# A nanobody against a Ruminiclostridium carrier domain-containing protein

Target sequence, possibly one domain of the protein: MSEMVETRLKKVIKENYKASDIADNIRVDETLATFGLNSVEFVKLVVMLENEFGFEFDNEHLDFAKFSTIRDIVDYVESKI

Starting nanobody (VHH): EVQLVESGGGLVQPGGSLRLSCAASGRIYRILASGWFRQAPGKGRELVASIFSFDGSTYYPDSVEGRFTISRDNAKRMVYLQMNSLRAEDTAVYYCAAIIQDRSGILPRYWGQGTQVTVSS

Predicted starting complex, target first:
């Protein structure tokens, strides 16, 4: 379950964030700040994940600061689907 | 303060078309993403279209892809949903939603009150 969400989420990121710092290897335990995401890029990720997984982020989780790592996002998605 | 107002809903026969509109107003610094969701009786709310404002990327679930088209007019702060080849299963209340940065820098998703679309012969 979590591995399927993690795999799909990594694919979404890889296919849609081609900045050099999101290179060949996405480490889910790495902090989001390391990827260079800003609040605008976070919103694009939200939109892509809502479409990929068929759910809506609640307002509490539209806050970039709620997530320290990619794993935190994976865990949130798992809790919603 | 921020308001989203939908219009264009109504009764339409199967195979018909409708165009929904969503007007955004209020203390808006910028709109980051817009979308349409729907909720049929006895079902949860589901996404049917979204658009990311900065690059215009659009996203659709399989259930509506090829039939629904989201578009926007940034100058008018309008978002549209063109619905073609409508089916009875498309009957729902349709909600406009947007992730909007207000002047305080907060990024909530705002919701309209919904517009009813009924597909029935």
């Amino acid at each position: 379950m979590s591995e399927m969400v993690e795999t799909r989420l990594k694919k979404v990121i890889k296919e849609n964030y081609k900045a050099s710092d999101i290179a060949d290897n996405i480490r889910v335990d790495e902090t989001l700040a390391t990827f260079g995401l800003n609040s605008v890029e976070f919103v694009k990720l939200v939109v892509m994940l809502e479409n990929e997984f068929g759910f809506e982020f609640d307002n509490e989780h539209l806050d970039f600061a709620k997530f320290s790592t990619i794993r935190d996002i994976v865990d949130y998605v798992e809790s919603k689907i | 303060e921020v308001q989203l107002v939908e219009s264009g809903g109504g009764l339409v026969q199967p195979g018909g078309s409708l165009r929904l509109s969503c007007a955004a107003s209020g203390r808006i610094y910028r709109i980051l993403a817009s979308g349409w969701f729907r909720q049929a009786p006895g079902k949860g709310r589901e996404l049917v279209a979204s658009i990311f404002s900065f690059d215009g990327s659009t996203y659709y679930p399989d259930s509506v892809e090829g039939r629904f088209t989201i578009s926007r007019d940034n100058a008018k702060r309008m978002v549209y949903l063109q619905m073609n080849s409508l089916r009875a299963e498309d009957t729902a209340v349709y909600y406009c939603a947007a992730i909007i940065q207000d002047r305080s820098g907060i990024l909530p998703r705002y919701w309209g009150q919904g517009t009813q679309v009924t597909v029935s012969s």

The site was largely helical, with a hydrophobic patch of target Val40, Val43, Val47 and Leu62 bordered by Lys44, Glu50 and Glu56. The binder's CDR loops covered the patch and paired Asp55 with target Lys44 and Arg109 with target Glu50. Framework Phe37, Arg45 and Trp111 gathered around target Glu56. Numbering is sequential along each chain and follows no antibody scheme.

Every structure and change in binding described here was computed, and none was measured. Each variant was made from the best design so far, called the reference, and compared with it.

## The patch around target Val43 and Val47

S50N was predicted to bind worse than the starting design. In CDR2, Ser50 had only grazed target Val47, and the variant could not be placed with confidence. A larger polar group may have been hard to accommodate beside valine.

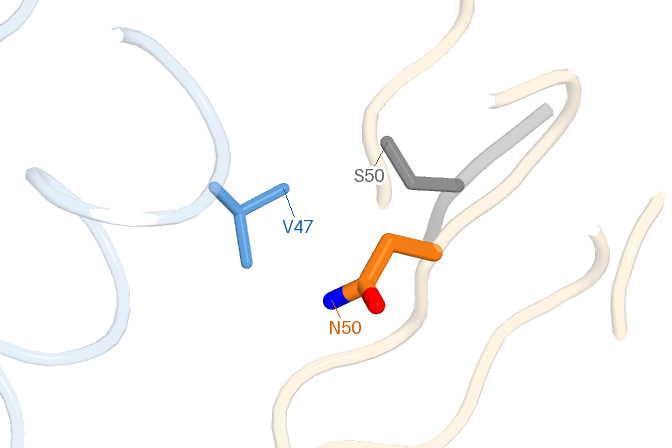
S50N beside target Val47, with the old side chain gray, the new one orange and the target blue. The close-ups each come from a single predicted structure, whose polar contacts are dashed; only those that persist from model to model count as bonds in the text.

I99L was computed to be strongly unfavorable. Ile99 of CDR3 had rested on target Val43 and Leu62, whereas leucine gave no reliable binding arrangement. These side chains match in size and are both hydrophobic, which suggests that the position of the branch mattered.

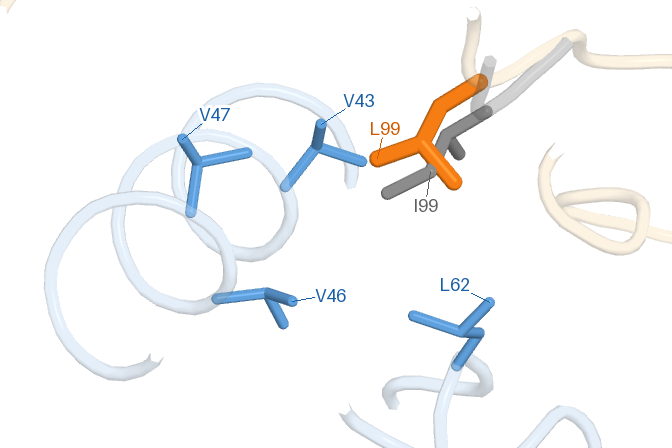
I99L with target Val43, Val46, Val47 and Leu62.

F52Y left predicted binding about the same and was not kept. Like Phe52 in CDR2, tyrosine lay against target Val40, Val43 and Lys44, and it added a hydrogen bond to the Val40 backbone. That bond may only have repaid the cost of taking a hydroxyl out of water.

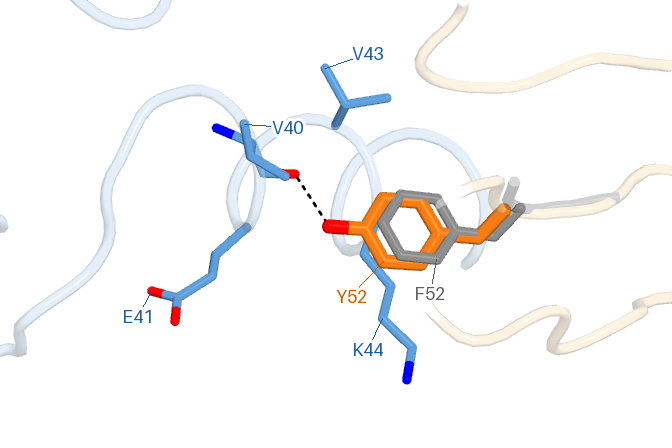
F52Y with target Val40, Glu41, Val43 and Lys44.

A33V was inferior by the score. Ala33 in CDR1 had made marginal contact with target Val43 and Val47, and valine yielded no trustworthy model of the complex. Light contact need not mean spare room, and the extra methyl groups may have crowded the loop.

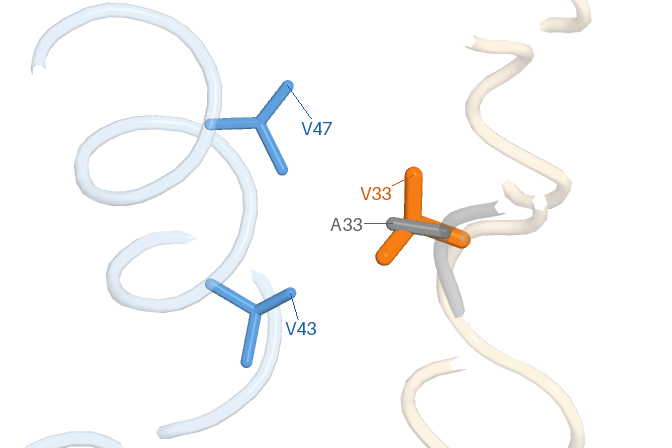
A33V near target Val43 and Val47.

L32G was expected to hurt binding. Leu32, also in CDR1, had leaned on target Val43, while the glycine variant's placement was uncertain. Removing the side chain probably cost hydrophobic contact and may have loosened the loop.

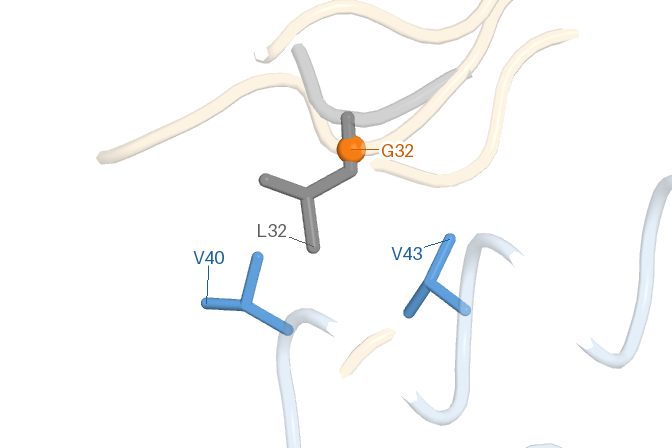
L32G with target Val40 and Val43.

## CDR2 and the surface around target Lys44

F52M was predicted to weaken binding. The binder's ring had covered target Val40, Val43 and Lys44, and no dependable arrangement emerged with methionine. Although hydrophobic, this unbranched chain may have been too flexible to hold a defined fit.

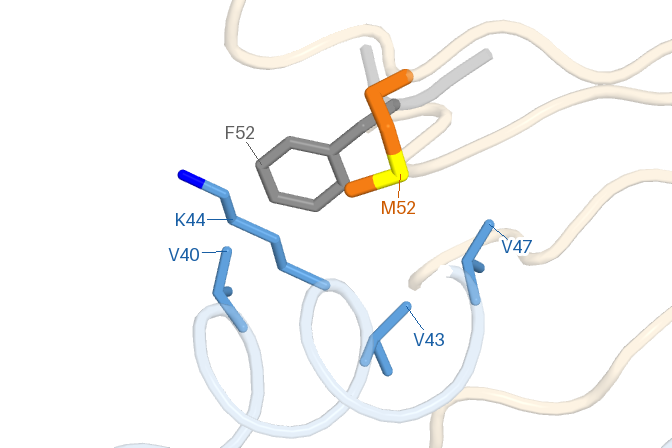
F52M with target Val40, Val43, Lys44 and Val47.

With D55A, the nanobody was predicted to bind far worse. Alanine could not replace the salt bridge from binder Asp55 to target Lys44, and the complex was no longer modelled confidently. The charge pair plausibly anchored CDR2 at the edge of the patch.

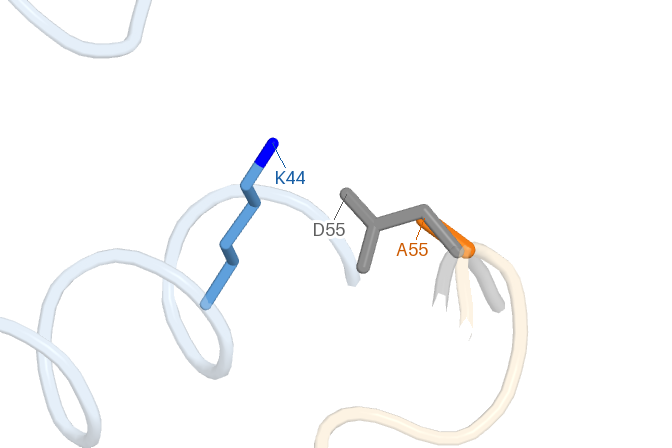
D55A beside target Lys44.

Y59K was computed to be unfavorable. Binder Tyr59 had spread over target Val47, Met48 and Asn51, but lysine left the binding geometry unresolved. A positive charge probably suited this mostly nonpolar surface poorly, particularly with target Lys44 nearby.

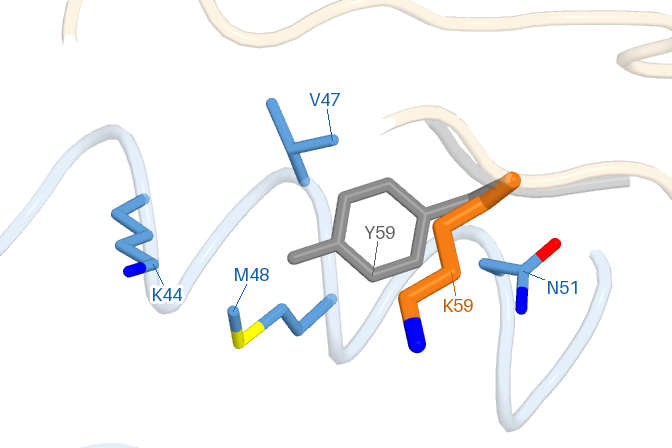
Y59K with target Lys44, Val47, Met48 and Asn51.

F52I was predicted to bind better and replaced the starting design as the reference. Isoleucine gave up the ring's contacts with target Val40 and Val43, kept Lys44 and reached Val47. Elsewhere, binder Leu32 picked up target Val40, while target Lys44 gained packing from binder Phe54 and a hydrogen bond from binder Ser57. A compact, beta-branched side chain may have let the surrounding loops settle closer to the helix.

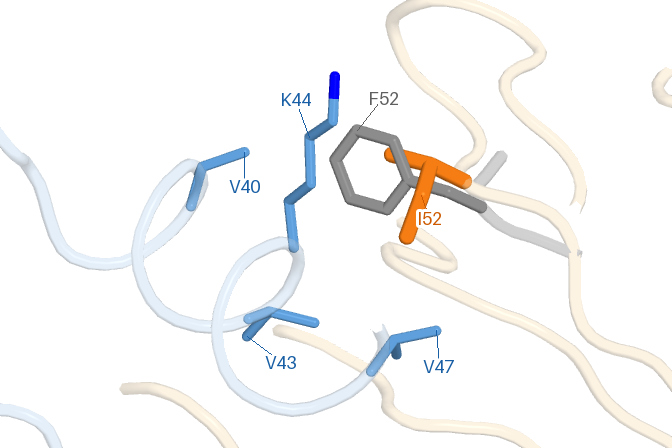
F52I with target Val40, Val43, Lys44 and Val47.

## CDR3 beside target Asn59

P108E, added to F52I, was predicted to strengthen binding, and the double mutant became the reference. Glutamate lay against target Asn59 just as proline had, with no new salt bridge. The gain in contacts came next door, where binder Leu107 now met target Phe42, Val43 and Leu62. Releasing proline's backbone constraint may have let that leucine reach the patch, though a contribution from the charge could not be excluded.

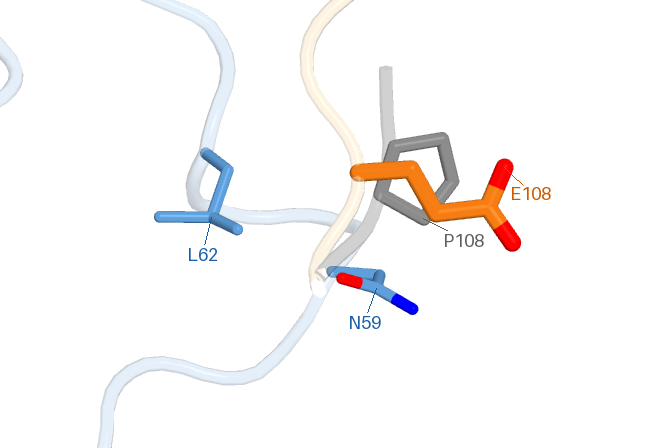
P108E with target Asn59 and Leu62.

## CDR2 along the target helix

F54W was about level with the reference by the score and was set aside. Tryptophan kept the contacts of binder Phe54 with target Val40 and Lys44 and added Glu41, but binder Leu107 lost target Phe42 and Val43. The local gain and the distant loss may have cancelled.

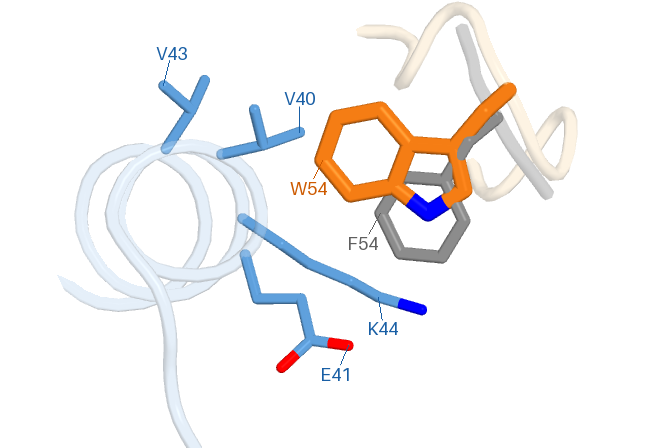
F54W with target Val40, Glu41, Val43 and Lys44.

For S50R, the prediction was weaker binding. Where serine had scarcely reached target Val47, arginine packed against it, formed a salt bridge with target Glu50 and hydrogen-bonded to target Asn51. Binder Arg109 also gained contact with target Glu56. However, framework Leu47 lost its packing on target Glu50 and Asn51, and binder Ser57 lost its bond to target Lys44. The long side chain seemingly displaced interactions worth more than those it made.

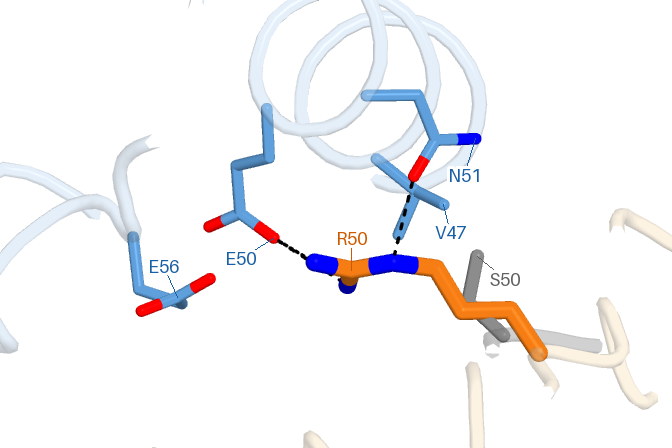
S50R with target Val47, Glu50, Asn51 and Glu56.

Y59L was computed to be roughly neutral, so tyrosine stayed. Leucine covered the same target residues, Val47, Met48 and Asn51. Binder Leu32 gained target Ser39, while binder Phe54 and Ser57 let go of target Lys44. Together with Y59K, this suggested that the position needed nonpolar bulk but could do without an aromatic ring.

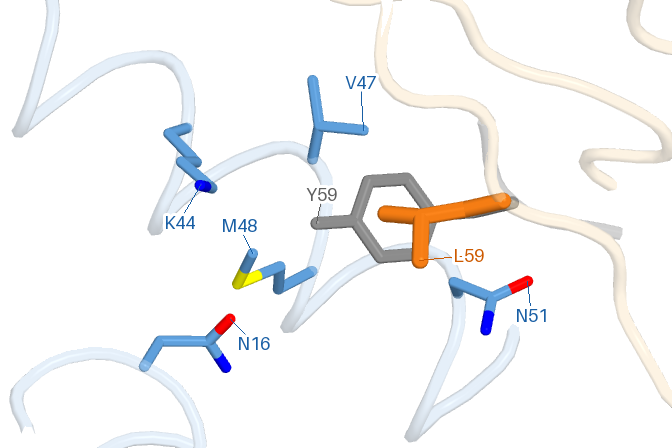
Y59L with target Asn16, Lys44, Val47, Met48 and Asn51.

## The hydrophobic center and its rim

I99V was expected to hurt. Valine still touched target Val43 and Leu62, as isoleucine had, but binder Leu107 came away from target Phe42 and Val43. Isoleucine's extra carbon may have supported the neighboring CDR3 packing. Read alongside I99L, the result implied that both size and shape mattered here.

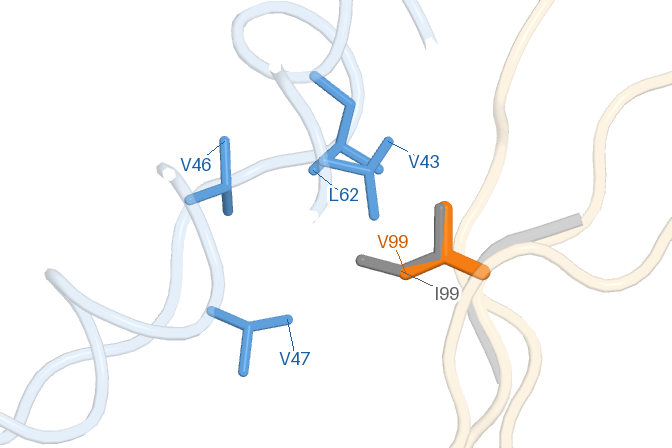
I99V with target Val43, Val46, Val47 and Leu62.

F54G made little difference to predicted binding and was not carried forward. Binder Phe54 had rested on target Val40 and Lys44, whereas glycine made no lasting contact, and binder Leu32 gained target Ser39. Since both enlarging and deleting the ring were tolerated, its contacts probably contributed little overall.

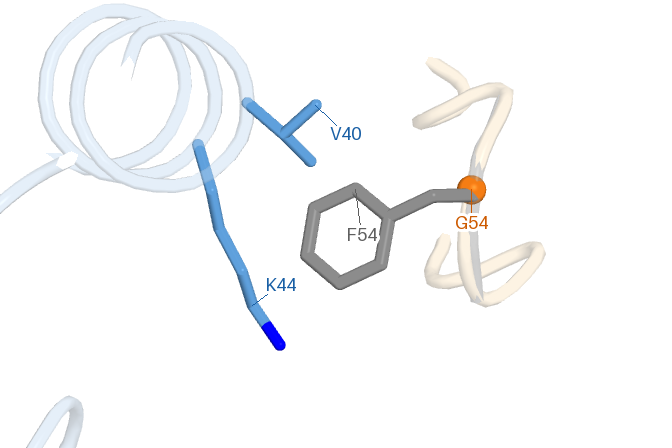
F54G with target Val40 and Lys44.

D55H was far inferior to the reference by the score. The salt bridge to target Lys44 disappeared, and histidine merely brushed target Glu41. Binder Phe54 and Ser57 also lost target Lys44, and binder Leu107 lost target Phe42. As with D55A, the likeliest cause was the missing negative charge, which may have held the lysine in place for its other partners.

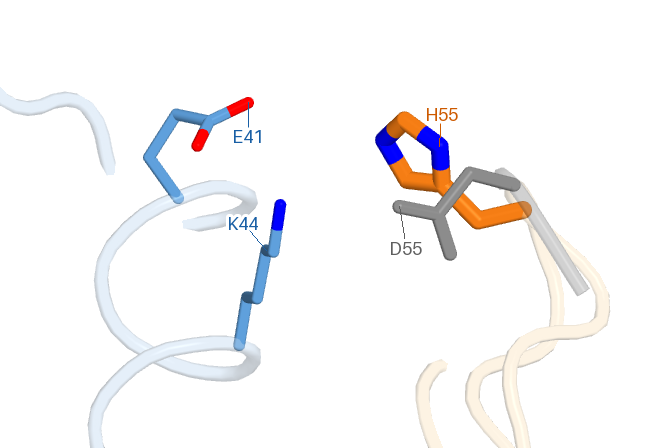
D55H with target Glu41 and Lys44.

## The whole interface

The best design overall was F52I+P108E. It was predicted to bind far better than the starting nanobody, although its interface was modelled with only moderate confidence.

Final sequence: EVQLVESGGGLVQPGGSLRLSCAASGRIYRILASGWFRQAPGKGRELVASIISFDGSTYYPDSVEGRFTISRDNAKRMVYLQMNSLRAEDTAVYYCAAIIQDRSGILERYWGQGTQVTVSS

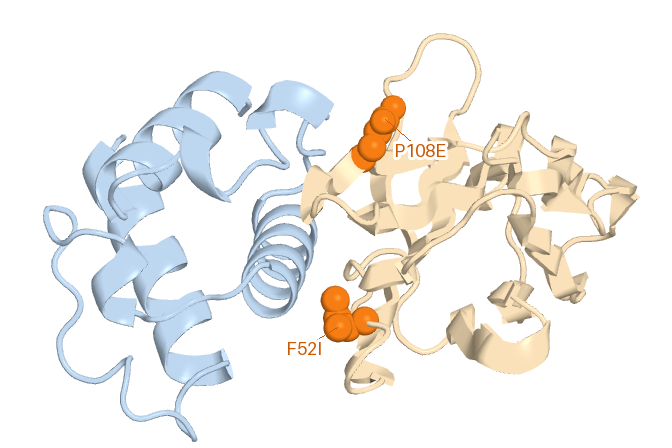
The final complex, with the target pale blue, the binder pale orange and the F52I+P108E side chains as orange spheres.

The predictions favored closely fitted aliphatic side chains over the target's hydrophobic patch: binder Ile99 and Leu107 on target Val43 and Leu62, binder Leu32 on target Val40 and Val43, and binder Ile52 against target Lys44 and Val47. They strongly favored keeping binder Asp55 opposite target Lys44. In the binder, position 59 accepted tyrosine or leucine, position 108 did better with glutamate than proline, and position 54 was permissive. The salt bridges from binder Arg45 and Arg109 to target Glu56 and Glu50 persisted, but their worth went untested.

The binder changes to avoid, by these predictions, were removing the acid at 55, reshaping Ile99, stripping Leu32, placing methionine at 52 or lysine at 59, and enlarging Ala33 or Ser50, even when a larger side chain offered new contacts.